Interviewer: The target is a pyridoxamine 5'-phosphate oxidase N-terminal domain-containing protein from Chloroflexota: MTWQEFAQQAPELAALGQERLELNGLVMVGTLRKNGWPRISPVEPLFSNGQLYLGMMWHSQKALDLLKDPRCTIHNAVTDRQGSEGEFSIYGRAFDITNPGERQEYVRALFEKVGFQPEDREFHCFTVDIQSAAASTLVGEELHHQVWRAK

The starting minibinder is: MKRYRVRLTYPKDKVSLDQMKYVLFLLASSHIDDEDGSSQTMKSSESGNIIVTDVLLVLPDDGNPFDIYVYNLENQLQLRGFDEYTKVEAEEL

Predicted structure:
Amino acid sequence: MTWQEFAQQAPELAALGQERLELNGLVMVGTLRKNGWPRISPVEPLFSNGQLYLGMMWHSQKALDLLKDPRCTIHNAVTDRQGSEGEFSIYGRAFDITNPGERQEYVRALFEKVGFQPEDREFHCFTVDIQSAAASTLVGEELHHQVWRAK
Amino acid sequence: MKRYRVRLTYPKDKVSLDQMKYVLFLLASSHIDDEDGSSQTMKSSESGNIIVTDVLLVLPDDGNPFDIYVYNLENQLQLRGFDEYTKVEAEEL
């Protein structure tokens, strides 16, 4: 499912997830190396028009992993031992956008967010087909878990 | 494996060392893979308002990894508005 479809099915979990994925400006993305060993990489997420995008440098190692095997995980970046930021993760398959209009929309959204855009330059912009999402939230002394799965 | 140098020259009142370190961290995260023996190291020096950062790279022989690295470095500088202040000198050693 797209992020927007996930958000329609689980609006509270999606709102919480977006907040956590955006909080520190980076997310941690798990990808598969060609030899099957995991890679974990920082990636700047972009939410636009209700969709989640993962921008990557042209032919970076993480992008090459996804082009060969699209399976990935995404986890919010956390900075403290107390769990104050909570946890949010998704797993699914990431696909590079090839549609010119959709790529142009990503570039426009990036410009609105950061004030710059990659004019006439190669880059990767992945969308995620989401299979599962989960959140862990500390409320007082209780740890609350929420899980959503695509059918 | 081949060795390369990228020399970055920039005024510290326009681009801080910490800002350039973050760009170089992103480049290393994207292009360096311990399994292929690639590496990135850096040294910086400062004289007055000018910082010179030397990036030393070891990259695989196959493909054009250095050309792709420099292309992405220039893209990252442009994305942040650093490109108009930063001289980039790239060479094989």

Designer: All structures and effects on binding here are computed predictions, not measurements.

Interviewer: The first mutant is S29->Y + S30->G + H31->Y + R80->I. Binder S29 grazes target P42 and K62, and H31 skims target M57 through Q61. S30 meets target M57 and S60 and shares a backbone hydrogen bond with Q61, while R80 pairs with target E44. Would binding be worse or better?

Designer: Far worse, by prediction. No reliable bound arrangement emerges, so there are no contacts to interpret, and no single change can be blamed.

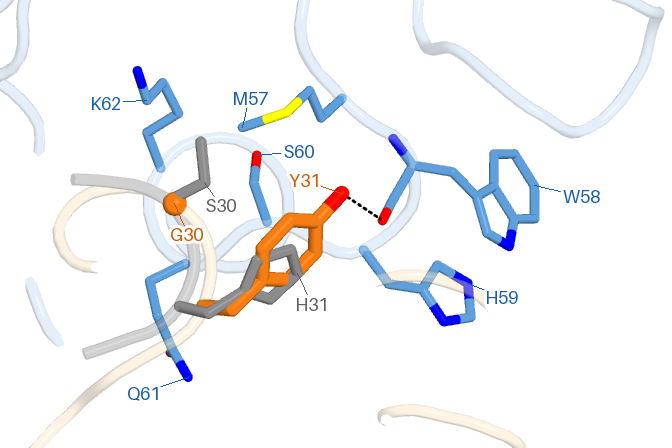
Binder changes H31->Y and S30->G beside target M57 through K62, with old side chains gray, new ones orange and target residues blue. In every panel, a dashed line is a polar contact in that particular model; the description keeps to bonds found in a majority of the models.

Interviewer: Binder N75, in helix 2, lies against target R121 and hydrogen-bonds to it. Is binding enhanced by N75->F?

Designer: Yes, predicted binding is greatly enhanced, making this the best design so far. The ring nestles against target P118, R121 and F123, and binder Y22 gains contact with target E44. Covering this largely nonpolar patch seems worth more than the hydrogen bond.

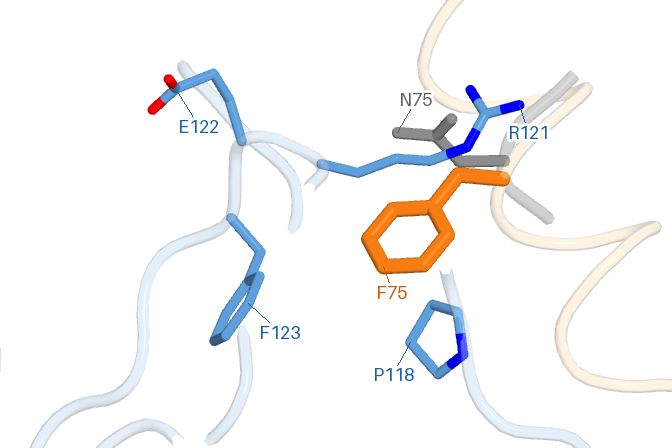
Binder change N75->F beside target P118, R121, E122 and F123.

Interviewer: Binder S29 now touches target P42 and hydrogen-bonds to K62. S30 meets target M57 and Q61, F75 covers its patch, and Q78 hydrogen-bonds to target R121. Good or bad for binding: S29->W + S30->E + F75->V + Q78->H?

Designer: Very bad, in the prediction. W29 keeps target P42, E30 adds a salt bridge to target K62, and H78 bonds to target E119, but V75 has no stable contact. Losing the ring may contribute, though the changes cannot be separated.

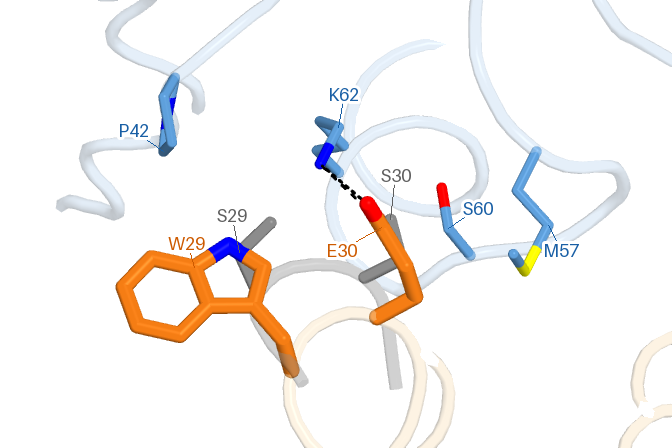
Binder changes S30->E and S29->W beside target P42, M57, S60 and K62.

Interviewer: Take binder S30 alone, in helix 1 against target M57 and Q61. With S30->D, would the binder hold on more firmly?

Designer: No, it is expected to hold far less firmly. Aspartate gains target S60 and a salt bridge to K62, yet binder Y22 and F25 lose target E44 and P42. A larger, charged residue may nudge the helix out of place.

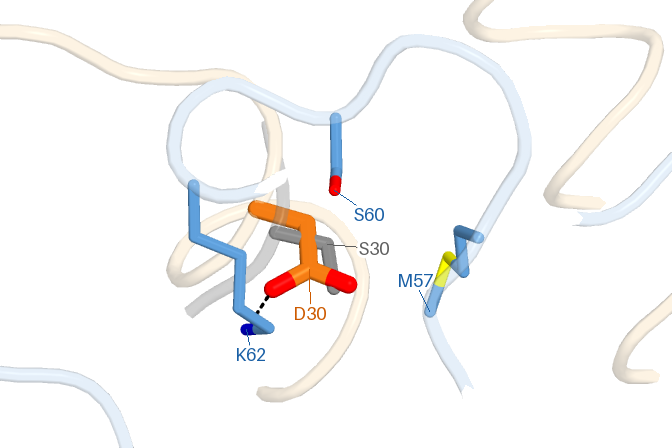
Binder change S30->D beside target M57, S60 and K62.

Interviewer: Binder Y71, in helix 2, rests on target R121 and E122, hydrogen-bonding to the latter's backbone. Rank Y71->W against the best design so far: which binds more strongly?

Designer: The best design so far, by a wide predicted margin. Tryptophan touches target W58, R121 and E122 but drops the hydrogen bond, and binder S29 loses its bond to target K62. Tyrosine's hydroxyl and slimmer ring probably fit better.

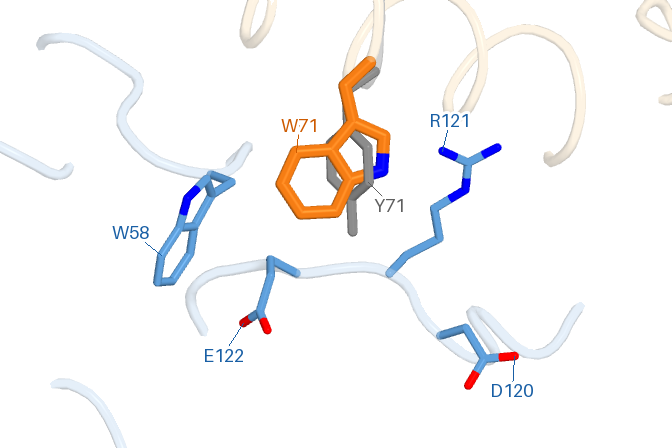
Binder change Y71->W beside target W58, D120, R121 and E122.

Interviewer: Binder F75 sits against target P118, R121 and F123. Does binding survive F75->E intact?

Designer: No, modelled binding weakens sharply. Glutamate touches target F116 and R121 without forming a salt bridge, and leaves P118 and F123. Despite the nearby arginine, this spot apparently prefers a nonpolar partner.

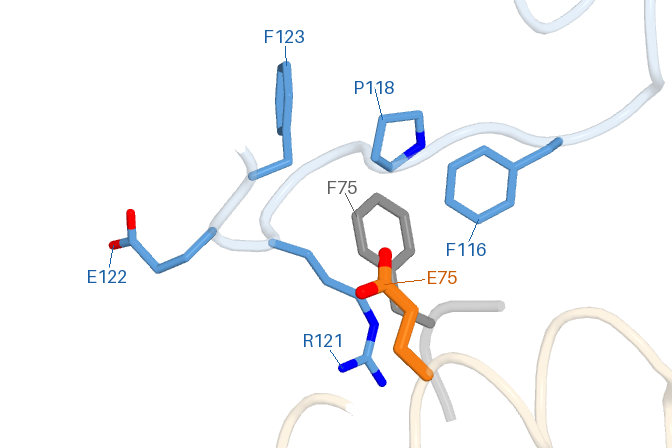
Binder change F75->E beside target F116, P118, R121 and F123.

Interviewer: Binder H31 only skims target M57 through Q61, and Q78 bonds to target R121. Binder S47, in strand 2, and F82, in a loop, make no lasting contact. Would H31->F + S47->D + Q78->E + F82->Q make binding worse or better?

Designer: Better, by prediction, and all four join the best design so far. F31 settles on target M57, H59 and S60, while E78 touches target F116 and forms a salt bridge with R121. D47 and Q82 stay off the interface. Closer packing and charge pairing could both help, but neither is isolated.

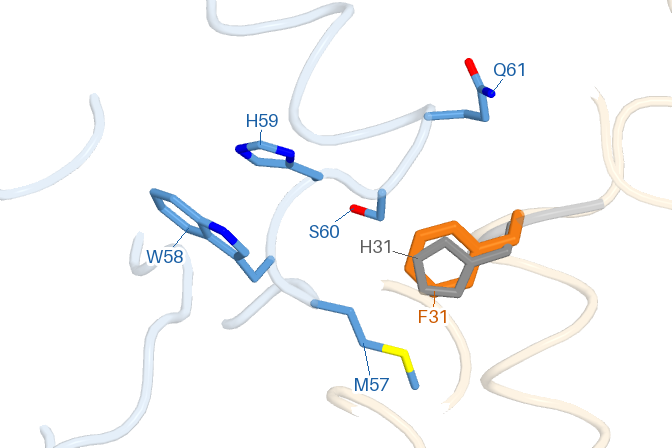
Binder change H31->F beside target M57 through Q61.

Interviewer: Binder R80, in helix 2, forms a salt bridge with target E44. Is binding enhanced by R80->K?

Designer: Yes, computed binding is enhanced, and lysine is carried forward. The salt bridge remains, while binder E78 leaves target F116. These contacts don't explain the gain.

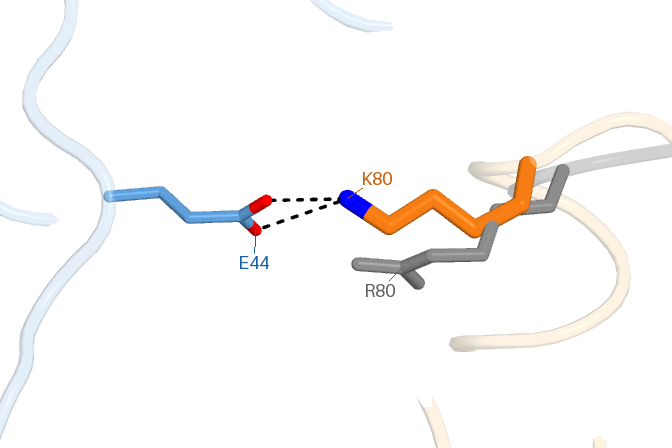
Binder change R80->K beside target E44.

Interviewer: Binder E78 now touches target F111 and pairs with R121. Good or bad for binding: E78->Y?

Designer: Bad, the prediction says. Tyrosine lies along target F116, Q117 and P118 and hydrogen-bonds to the Q117 backbone. That apparently fails to repay the lost salt bridge and the loss of target F111 by binder positions 75, 78 and 79.

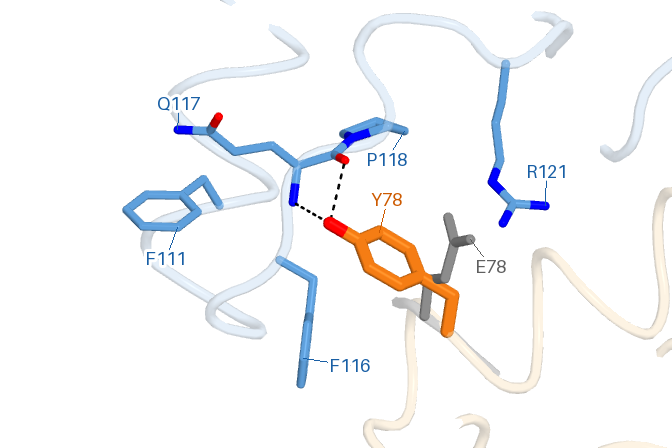
Binder change E78->Y beside target F111, F116, Q117, P118 and R121.

Interviewer: Binder S30 and F31 lie on the target's M57 loop, D33 pairs with target R33 and R39, and E78 with target R121. With S30->V + F31->D + D33->Q + E78->I, would the binder hold on more firmly?

Designer: No, far less firmly in the prediction, which finds no dependable placement for it. Removing salt bridges and an aromatic contact together may be too much, but each change's share is unknown.

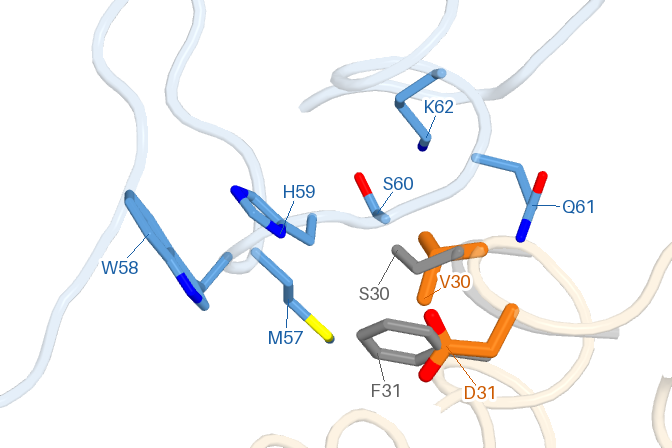
Binder changes F31->D and S30->V beside target M57 through K62.

Interviewer: Binder L79, in helix 2, leans on target L110 and F111. Which binds more strongly, the L79->S mutant or the best design so far?

Designer: The best design so far is predicted to be stronger. Serine touches target F116 instead, and binder F75 and E78 also lose target F111. It is probably too small and polar for that hydrophobic helix surface.

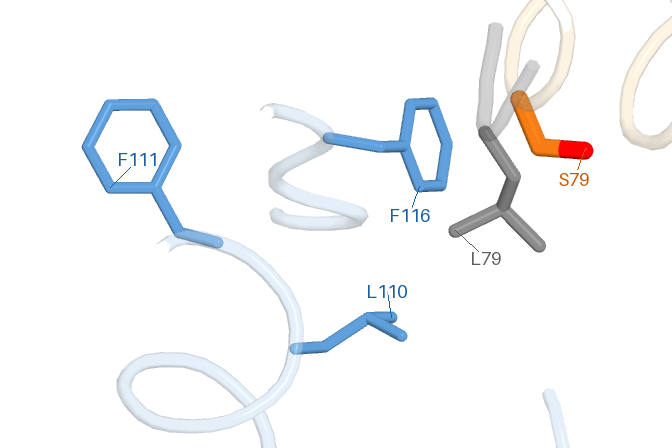
Binder change L79->S beside target L110, F111 and F116.

Interviewer: Binder E35, in a loop, forms a salt bridge with target R33 and a hydrogen bond with target N35. Does binding survive E35->R intact?

Designer: No, it is predicted to weaken. Both bonds vanish, and the new positive charge sits near target R33. Trading attraction for repulsion likely outweighs gains elsewhere, such as binder D36 bonding to target Q61.

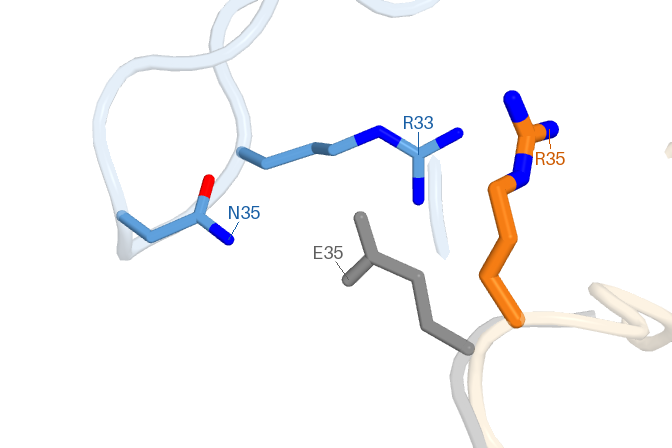
Binder change E35->R beside target R33 and N35.

Interviewer: Binder F75 currently contacts target F111, R121 and F123. Hypothetically, would F75->Q make binding worse or better?

Designer: Much worse, as modelled. Glutamine reaches only target F116, and binder Y22 and F25 lose target E44 and P42. The ring may help seat the whole binder, which a flexible polar chain seems unable to do.

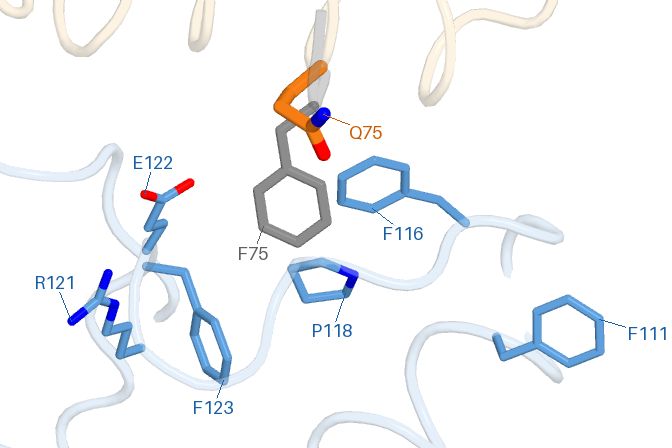
Binder change F75->Q beside target F111, F116, R121 and F123.

Interviewer: Binder L26, in helix 1, just brushes the target's own L26, E44 and M57. Is binding enhanced by L26->Q?

Designer: No, predicted binding is diminished. Glutamine hydrogen-bonds to target E44, but binder F75 and E78 slip off target F111. The new bond may not cover the cost of taking a polar group out of water.

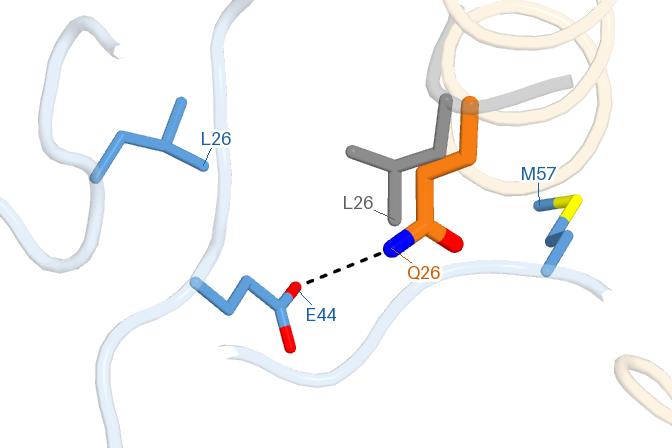
Binder change L26->Q beside target L26, E44 and M57.

Interviewer: Back to binder L79, against target L110 and F111. Good or bad for binding: L79->Y?

Designer: Very bad, by prediction. Tyrosine bonds to target E44 and touches L110, V114 and F116, but loses F111, while binder Y22 no longer rests against target E44. The bulky, polar-tipped ring probably disturbs a fit that suits leucine.

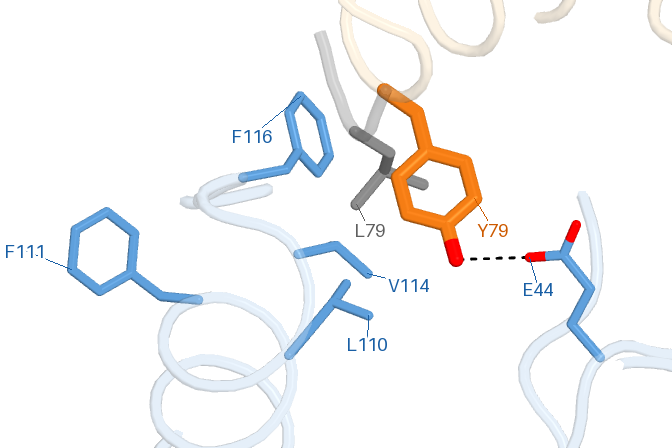
Binder change L79->Y beside target E44, L110, F111, V114 and F116.

Interviewer: And binder F75, against target F111, R121 and F123: with F75->H, would the binder hold on more firmly?

Designer: No, it is expected to hold far less firmly. Histidine meets target P118, R121 and F123, but binder positions 75, 78 and 79 all lose target F111. A smaller, more polar ring seems a poor substitute.

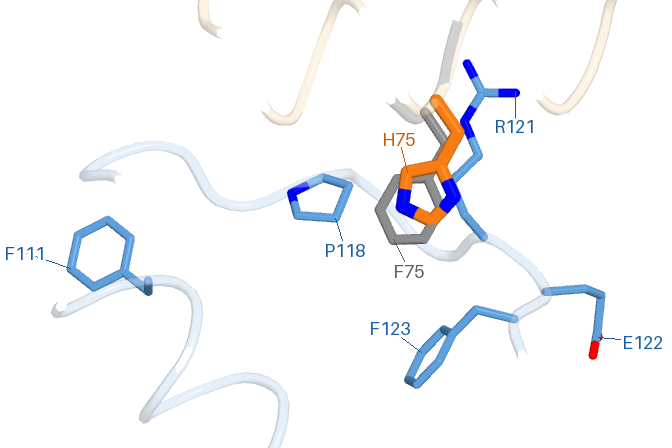
Binder change F75->H beside target F111, P118, R121 and F123.

Interviewer: Which design is best overall?

Designer: The one carrying H31->F + S47->D + N75->F + Q78->E + R80->K + F82->Q. It has a confidently modelled interface and is predicted to bind far better than the start: MKRYRVRLTYPKDKVSLDQMKYVLFLLASSFIDDEDGSSQTMKSSEDGNIIVTDVLLVLPDDGNPFDIYVYNLEFQLELKGQDEYTKVEAEEL

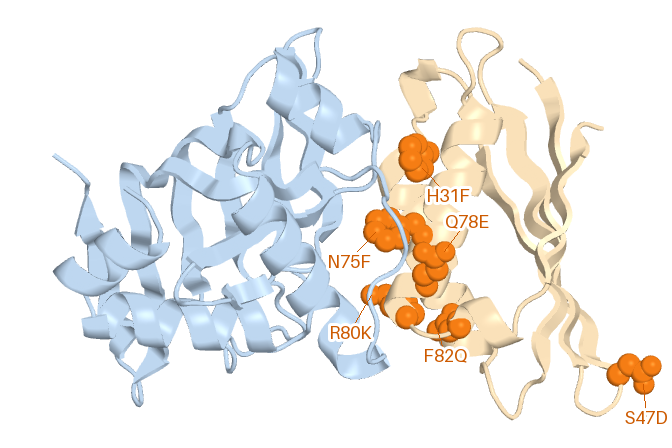
The whole final complex, with the target pale blue, the binder pale orange and side chains that differ from the start as orange spheres.

Interviewer: What does this target want from a binder?

Designer: The predictions favor a hydrophobic core on binder helix 2: phenylalanine at 75 against target F111, R121 and F123, and leucine at 79 against target L110 and F111. Tyrosine at 71 adds a bond to the target's E122 backbone. On helix 1, they favor a small serine at 30 beside target M57, leucine at 26, and Y22 and F25 seated on target E44 and P42.

Around these they favor complementary charges: binder D33 and E35 facing target R33, and lysine over arginine at 80 facing target E44. Binder F31 on the target's M57 loop and E78 beside target R121 also fit, though their benefit appears only within a combined mutant.

They disfavor polar residues at 75, serine or tyrosine at 79, tryptophan at 71, an acid at 30 and a positive charge at 35. A new hydrogen bond or salt bridge is not enough to expect tighter binding when existing packing is lost along with it.